# Mutating a minibinder against a GyrI-like domain

The target, a GyrI-like small molecule binding domain-containing protein from Bacillota: MYFRYHVNYDSPKTGQPVGLFVAVWHLVGKCLTEEETQEYWKNRKYFEEALPIPPFYSDGNTIGAVTWFKNNDKTSKLVNKLEFYFRMLKKYNVSVEVTETDSPGKIIYEDDYQVGVVASDIEK

The starting design, an 85-residue minibinder: MTLKEIKEKFESNFKEEVEEIIKLIENDEDEEKIKELAKKLAEDEEVRELAKAFMKESKEYGESIILNYALDKVLALAYQASLKQ

The two are predicted to dock like this:
Amino acid sequence: MYFRYHVNYDSPKTGQPVGLFVAVWHLVGKCLTEEETQEYWKNRKYFEEALPIPPFYSDGNTIGAVTWFKNNDKTSKLVNKLEFYFRMLKKYNVSVEVTETDSPGKIIYEDDYQVGVVASDIEK
Amino acid sequence: MTLKEIKEKFESNFKEEVEEIIKLIENDEDEEKIKELAKKLAEDEEVRELAKAFMKESKEYGESIILNYALDKVLALAYQASLKQ
């Protein structure tokens, strides 16, 4: 039901594999060319306009939540727009995986595109 | 400092300069002018300190930082400019 694109290294803040968006943010100022960096900011603008912003980001995500995409028509259109992120990670040899699950964790936020989750008490 | 605190202090202390650059960014205007203004802003030591803190927190902290891309760009450009000083 839910899916998440991520890399093979963990965020120290969440204890979870780093998500697609942040993985490319790690490349900005490290290895992206000037043109790639300009394209990065255009894609940041697009997704800031296209996805609702979970409220836990405004507090700096102190609860360590991660988001999972819902599998529906709205998200299938957005996945087509993720091409830049996949291309940068591939070009710079960062492995990307997809995880699918019906049980992503304790849901603390939900919109039409995504759920925000924290680790369930059982998983701790 | 949290990302929220860094951004709030940056916007408050440098309000007029930051607002000018953000307007150019949001209107997709002249990238070279945006960089020039960010470089001038980075002459201030507090700007350099806040931009450095932003880069550290956002890269260690964020699962996602899809929040106010224009402000994040100002801070990132100010940081890059500070590395050349």
């Amino acid at each position: 039901m839910y899916f998440r694109y991520h890399v093979n290294y963990d965020s120290p803040k969440t204890g979870q594999p780093v998500g697609l968006f942040v993985a490319v943010w790690h490349l900005v100022g490290k290895c992206l060319t000037e043109e790639e960096t300009q394209e990065y900011w255009k894609n940041r603008k697009y997704f800031e306009e296209a996805l609702p912003i979970p409220p836990f980001y405004s507090d700096g995500n102190t609860i360590g939540a991660v988001t999972w995409f819902k599998n529906n028509d709205k998200t299938s259109k957005l996945v087509n727009k993720l091409e830049f992120y996949f291309r940068m990670l591939k070009k710079y040899n960062v492995s990307v995986e997809v995880t699918e699950t019906d049980s992503p964790g304790k849901i603390i936020y939900e919109d039409d595109y995504q759920v925000g989750v924290v680790a369930s008490d059982i998983e701790k | 400092m949290t990302l929220k605190e860094i951004k709030e202090k940056f916007e408050s202390n440098f309000k007029e300069e930051v607002e000018e650059i953000i307007k150019l960014i949001e209107n997709d205007e002249d990238e070279e002018k945006i960089k020039e203004l960010a470089k001038k802003l980075a002459e201030d030591e507090e700007v350099r300190e806040l931009a450095k803190a932003f880069m550290k927190e956002s890269k260690e902290y964020g699962e996602s930082i899809i929040l106010n891309y224009a402000l994040d760009k100002v801070l990132a450009l100010a940081y890059q400019a500070s590395l050349k000083q």

The site on the target included a helical surface bearing Trp25, His26, Trp41, Arg44, Lys45 and Glu48. Beside it lay Phe21, Ile53 and Tyr57, loops around Lys13 and Gly60, and strand residues Arg4 and Val66. The binder met this surface mainly with helix 3, helix 4 and the loop joining them. All structures and changes in binding described here came from computation, and none was measured. Each candidate was made from, and compared with, the parent sequence, meaning the best design up to that point.

1. The first candidate carried K59F, E60K and E63D, and was predicted to bind far worse. In helix 3, Lys59 had rested against the target's Trp25 and His26 and hydrogen-bonded to the Val28 backbone. Phe59 kept a backbone bond to His26 but lay against target Leu27, Cys31 and Val94, while Lys60 reached target Tyr9. In the loop, the shorter Asp63 lost the salt bridge from Glu63 to the target's Arg4. The new contacts apparently could not replace the old ones.

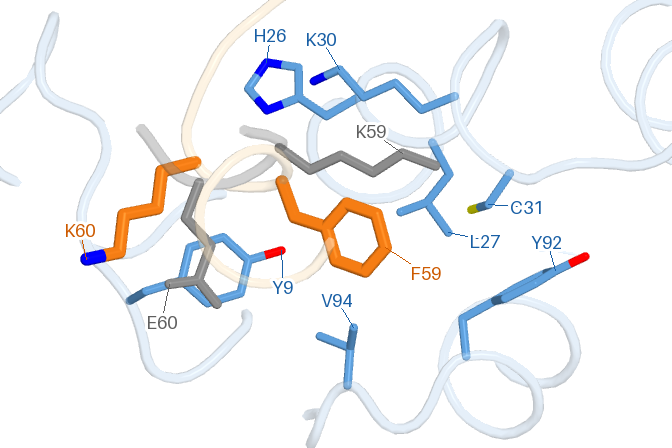
K59F and E60K near target Tyr9, His26, Leu27, Cys31 and Val94, with the old binder laid onto the new pose, old side chains in gray, new ones in orange and target residues in blue. Throughout, dashed lines are the polar contacts of just the one model drawn; some don't hold up in repeat predictions, and the text doesn't count them.

2. K59L with S64V was predicted to be deleterious. Leu59 stayed on the target's His26 but gave up Trp25 and the bond to the Val28 backbone, which a hydrocarbon side chain cannot donate. In the loop, Val64 gained packing against target Tyr57, which Ser64 had only grazed. The loss of lysine's reach and polar tip may have outweighed that gain.

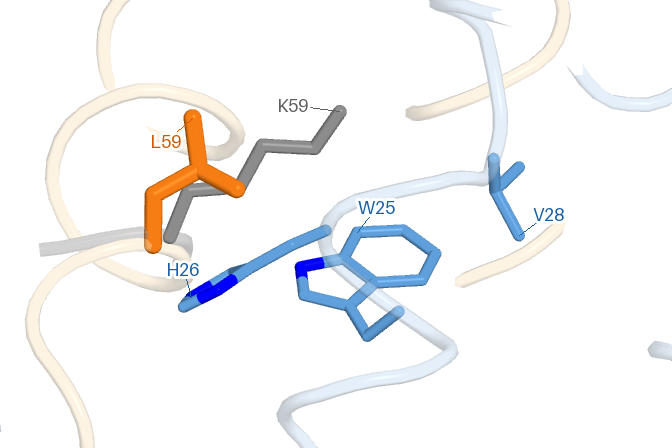
K59L beside target Trp25, His26 and Val28.

3. Combining Y61H and K73F gave much weaker predicted binding. In the parent sequence, Tyr61 in the loop lay against the target's Lys13 and Gly60, and Lys73 in helix 4 against its Trp41. The candidate could not be placed reliably on the target, so no new contacts were available to explain the result.

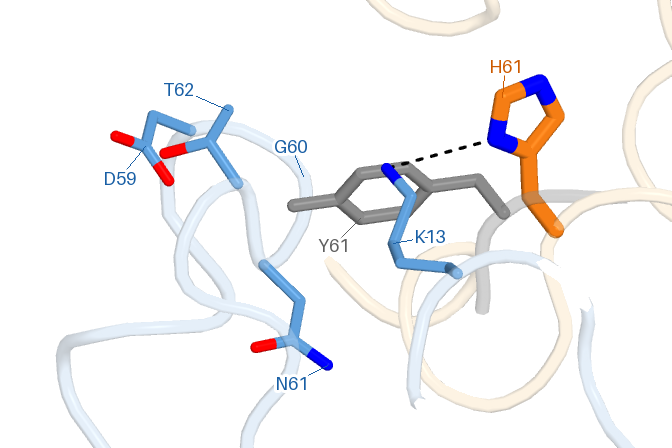
Y61H near target Lys13, Asp59, Gly60 and Asn61.

4. M55F, D72E and Q80H together were predicted to be strongly deleterious. Met55 in helix 3 had covered part of the target's Trp25. In helix 4, Asp72 had touched target Trp41 and formed a salt bridge with Arg44, while Gln80 was peripheral. Larger side chains at 55 and 72 might have crowded the two tryptophans, but without a dependable model of the complex this remained a guess.

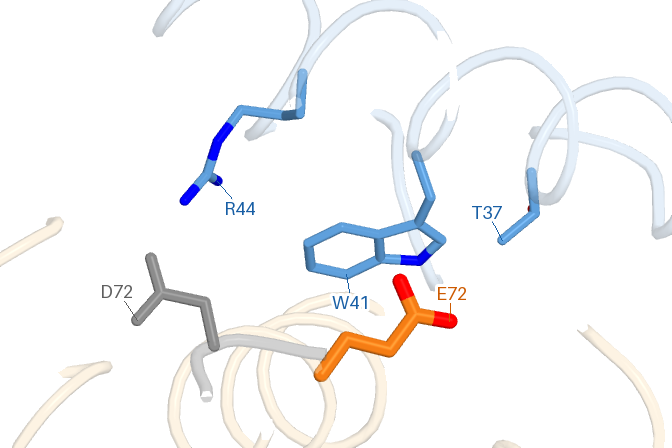
D72E near target Thr37, Trp41 and Arg44, with the candidate laid onto the earlier design's pose.

5. Three loop mutations, Y61L, S64F and I65Y, made a candidate expected to bind far worse. Leu61 kept the target's Gly60 but lost Lys13, and the rings of Phe64 and Tyr65 only brushed target Phe21 and Tyr57, respectively. The binder shifted, parting its Leu67 from target Ile53 and its Tyr69 from target Arg44. The added bulk seemed to displace the loop without filling the site.

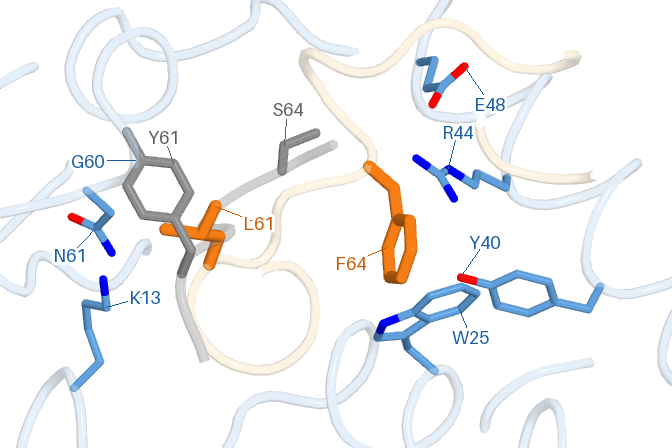
Y61L and S64F near target Lys13, Trp25, Arg44 and Gly60, with the old binder laid onto the new pose.

6. Predicted binding fell sharply with E31Q and K73R. Glu31 in helix 2 had only skimmed the target's Gln38, and Gln31 made no lasting contact. Arg73 lay on target Trp41 as lysine had. Elsewhere the binder's Leu67 and Asn68 lost contacts while Ile66 and Tyr69 gained others. These modest rearrangements did not explain so large an effect.

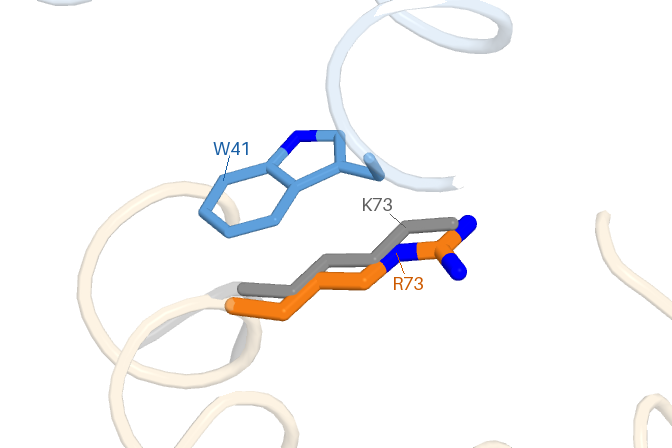
K73R beside target Trp41.

7. The candidate with N68M, Y69W and K73Y was predicted to bind much worse. The binder's Asn68 and Tyr69 had both hydrogen-bonded through their backbones to the target's Glu48. Tyr69 had also lain along target Arg44, Lys45 and Glu48, and Lys73 against Trp41. No trustworthy binding arrangement emerged, so the effect could not be traced to any one mutation.

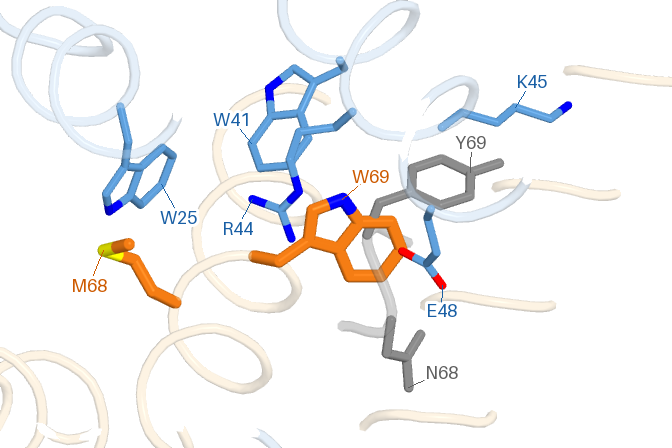
Y69W and N68M near target Trp41, Arg44, Lys45 and Glu48, with the candidate laid onto the earlier design's pose.

8. S64R with L67G was predicted to be beneficial. Where Ser64 had hardly reached the target, Arg64 lay against its Phe21, Leu51 and Tyr57 and hydrogen-bonded to the backbone of Phe47, Leu51 and Pro52. Arginine suits such a pocket because its long stem can follow nonpolar walls while its tip donates bonds to carbonyl oxygens. Gly67 gave up leucine's contact with target Ile53, but the binder's Ile66 moved onto Ile53 and Tyr57. The arginine was the likelier source of the gain, though it was not tested alone. Both mutations entered the parent sequence.

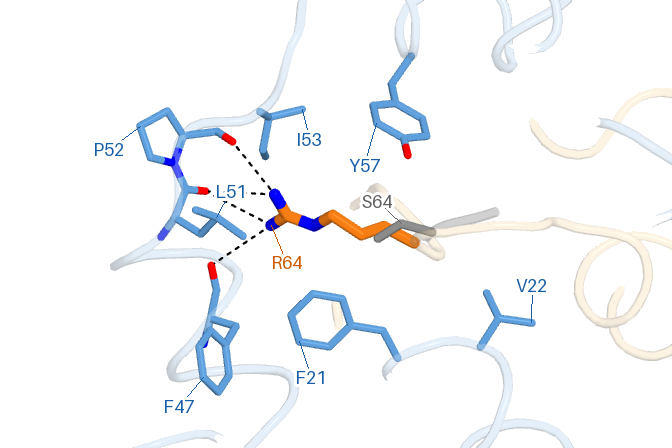
S64R among target Phe21, Phe47, Leu51, Pro52 and Tyr57.

9. S58D, Y61F and Y69E were together predicted to be highly deleterious. Ser58 in helix 3 had hydrogen-bonded to the target's Trp25, and Tyr61 had by now formed a bond to the target's Gly60 backbone, which phenylalanine has no hydroxyl to make. Glu69 replaced a ring that had rested on target Glu48, potentially bringing like charges together. The candidate's placement was too uncertain to confirm any of these costs.

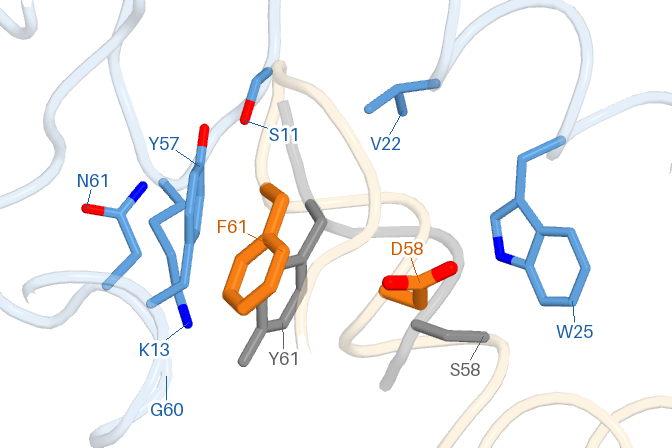
Y61F and S58D near target Lys13, Trp25, Tyr57 and Gly60.

10. With Y61Q, E63D and I66G in the loop, the design was predicted to bind better. Gln61 kept the target's Lys13 but released Gly60. Asp63 preserved the salt bridge to target Arg4, hydrogen-bonded to Tyr57 and the Thr67 backbone, and nestled against Tyr57 and Val66. Gly66 gave up isoleucine's packing, while the binder's Arg64 gained target Ile53 and its Lys4 paired with target Asp59. Smaller side chains may have let the loop settle more closely. E63D had lost the Arg4 bridge in candidate 1, so its effect evidently depended on the surrounding sequence. All three mutations were carried forward.

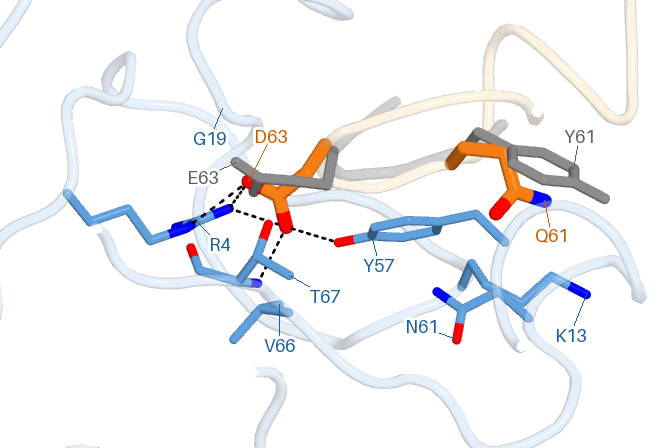
E63D and Y61Q near target Arg4, Lys13, Tyr57, Val66 and Thr67.

11. E60L plus A76F was predicted to be neutral. Leu60 kept the contacts Glu60 had made with the target's Ser11 and Pro12, but not the backbone bond to Lys13. In helix 4, Ala76 had touched only target Trp41, whereas Phe76 also reached Trp25, Val28, Gly29 and Thr37. The binder's Lys73 meanwhile lost a bond to target Gln38. Gains and losses may have cancelled, and neither mutation was kept.

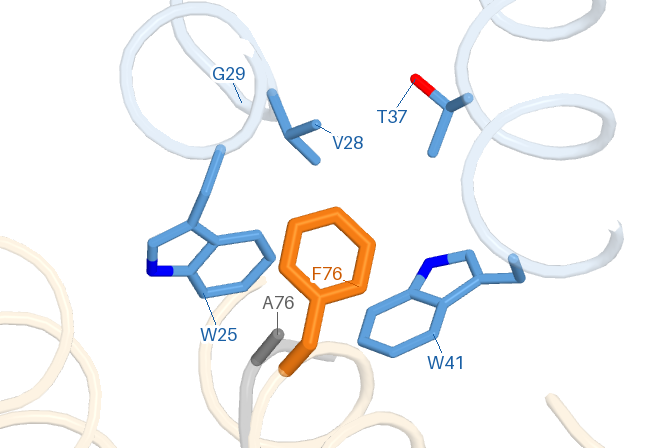
A76F among target Trp25, Val28, Gly29, Thr37 and Trp41.

12. Weaker binding was predicted for K59N, G62F and D72E. Asn59 hydrogen-bonded to the target's Trp25 but lost lysine's packing and its bond to Val28. In the loop, Phe62 kept glycine's backbone bond to target Gly19 and pressed against Ser11, Lys13, Thr14 and nearby residues. It may have displaced the binder's Glu60, which lost its hold on target residues 11 to 13. Glu72 retained the salt bridge to target Arg44 but no longer packed against it.

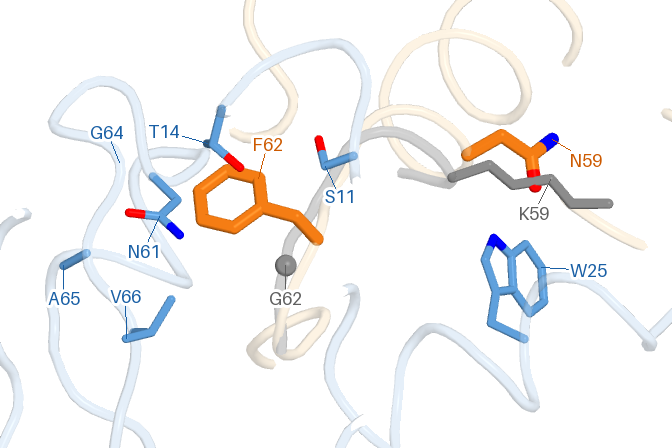
G62F and K59N near target Ser11, Thr14, Trp25, Asn61 and Val66.

13. The combination F54Q, S58E and I65V was predicted to be deleterious. In helix 3, Gln54 lost the contact Phe54 had made with the target's Trp25, and Glu58 traded serine's hydrogen bond to that ring for a salt bridge with target Arg44. Val65 touched Trp25 and Arg44, as Ile65 had come to do. The binder's Lys4 also left target Asp59. A new charge pair apparently did not make up for these losses.

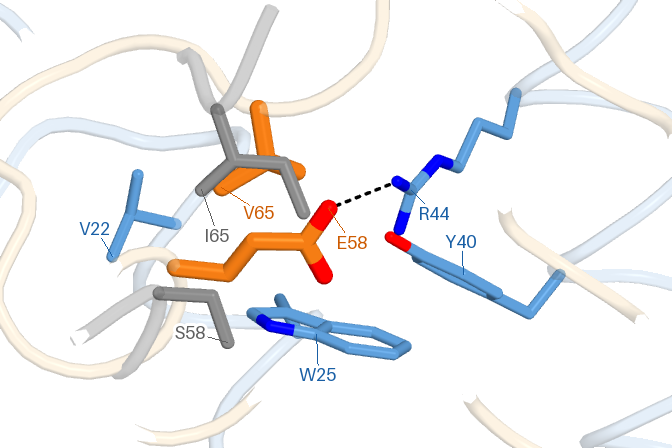
I65V and S58E near target Val22, Trp25, Tyr40 and Arg44.

14. Q61R and D72E brought a large drop in predicted binding. Arg61 left the target's Lys13 for Tyr57, Gly60 and Asn61, and came close to the like charge of its Arg44. Glu72 still paired with Arg44 but lost Trp41. Repulsion was a plausible cause, although D72E could have contributed, since every candidate containing it was predicted to bind worse.

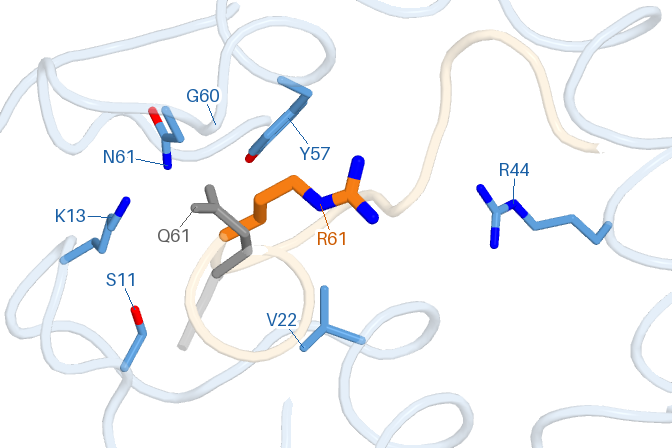
Q61R near target Lys13, Arg44, Tyr57, Gly60 and Asn61.

15. Q61M with Y69W left predicted binding essentially unchanged. Uncharged Met61 kept the target's Lys13 and added Tyr57, Gly60 and Asn61. Trp69 reproduced tyrosine's contacts with target Arg44, Lys45 and Glu48, suggesting that either ring could serve and that Y69W alone did not account for candidate 7. The parent sequence was retained.

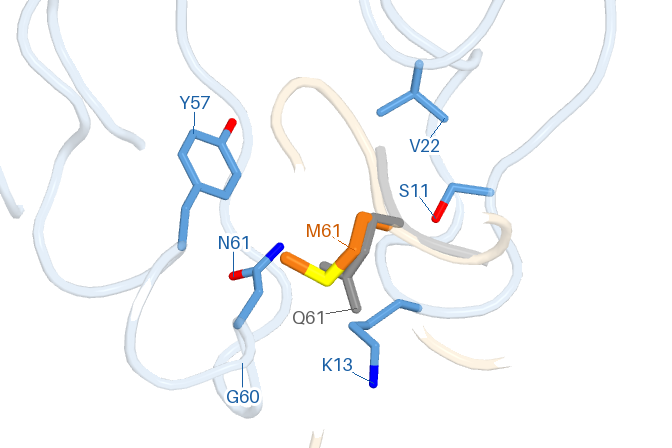
Q61M near target Lys13, Tyr57, Gly60 and Asn61.

16. The candidate bearing E57W, D63L and R64Y was predicted to bind far worse. Trp57 in helix 3 only grazed the target's Lys13, as Glu57 had. Leu63 lay on target Trp25, abandoning aspartate's links to Arg4, Tyr57 and Thr67. Tyr64 touched target Val22 and Tyr57 but made none of arginine's bonds to the pocket backbone. Losing both polar anchors was the likely cause, as their replacements offered only packing.

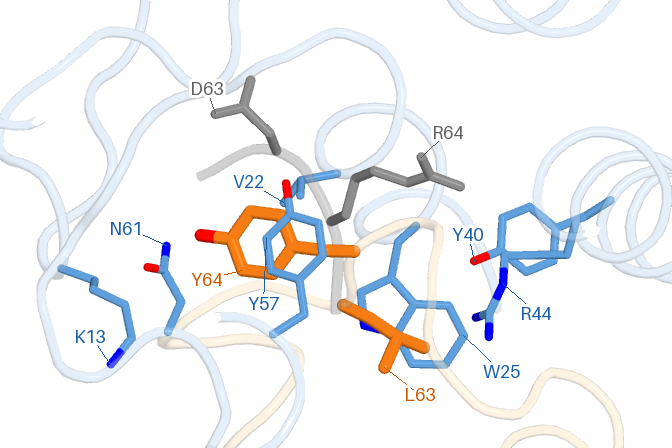
R64Y and D63L near target Val22, Trp25, Arg44 and Tyr57.

17. D28N and E31I were predicted to be neutral as a pair. Neither Asp28 nor Asn28, in a binder loop, made steady contact with the target. Ile31 stayed against target Gln38, giving up a hydrogen bond to it but removing a negative charge from beside target Glu34. These effects may have balanced, and the mutations were not adopted.

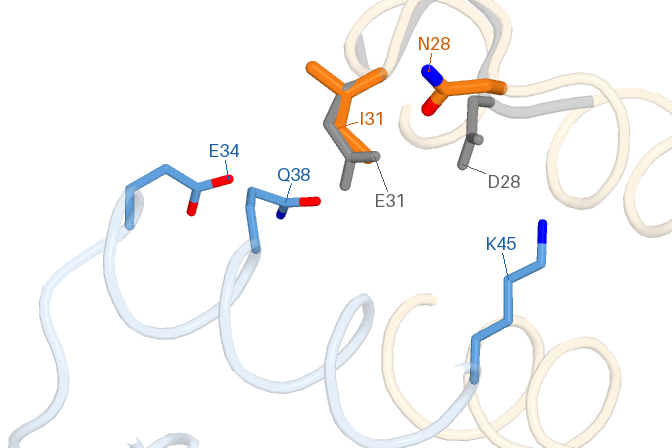
E31I and D28N near target Glu34, Gln38 and Lys45.

The best design overall was candidate 10, which differed from the start by Y61Q, E63D, S64R, I66G and L67G. It was predicted to bind far better than the starting design, with a confidently modelled interface.

Its sequence: MTLKEIKEKFESNFKEEVEEIIKLIENDEDEEKIKELAKKLAEDEEVRELAKAFMKESKEQGDRIGGNYALDKVLALAYQASLKQ

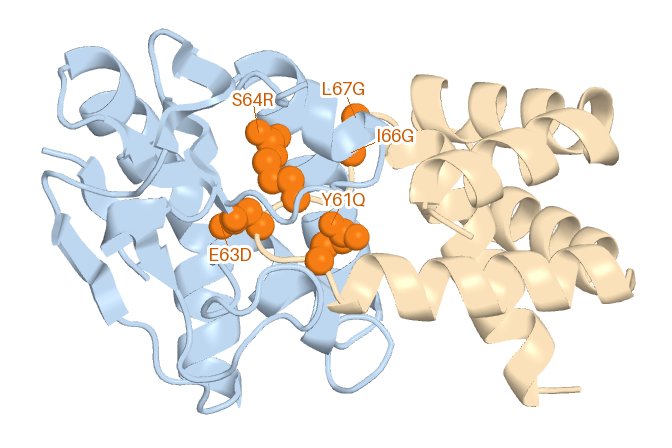
The whole final complex, with the target in pale blue, the binder in pale orange and the side chains that differ from the start as orange spheres.

For this target, the predictions favored a binder loop with well-placed polar anchors. Arg64 filled the pocket by the target's Phe21, Leu51 and Tyr57 and bonded to its backbone, while Asp63 paired with target Arg4. Glycines at binder positions 66 and 67 accompanied these anchors, and a flexible, uncharged glutamine or methionine suited position 61. Because the mutations came in groups, these individual preferences remained inferences.

In the helices, the predictions favored keeping Phe54, Met55, Ser58 and the long Lys59 around the target's Trp25. They also favored an aromatic ring at 69 along target Arg44, Lys45 and Glu48, a short acid at 72 beside target Arg44, and Lys73 on target Trp41. Changes to avoid, each seen only in candidates predicted to bind worse, included replacing Ser58, Lys59 or Lys73, lengthening Asp72, putting a positive charge at 61, and placing hydrophobic or aromatic side chains at 62 to 64. Extra nonpolar contact, as at 61 and 76, brought no predicted gain in the combinations tried.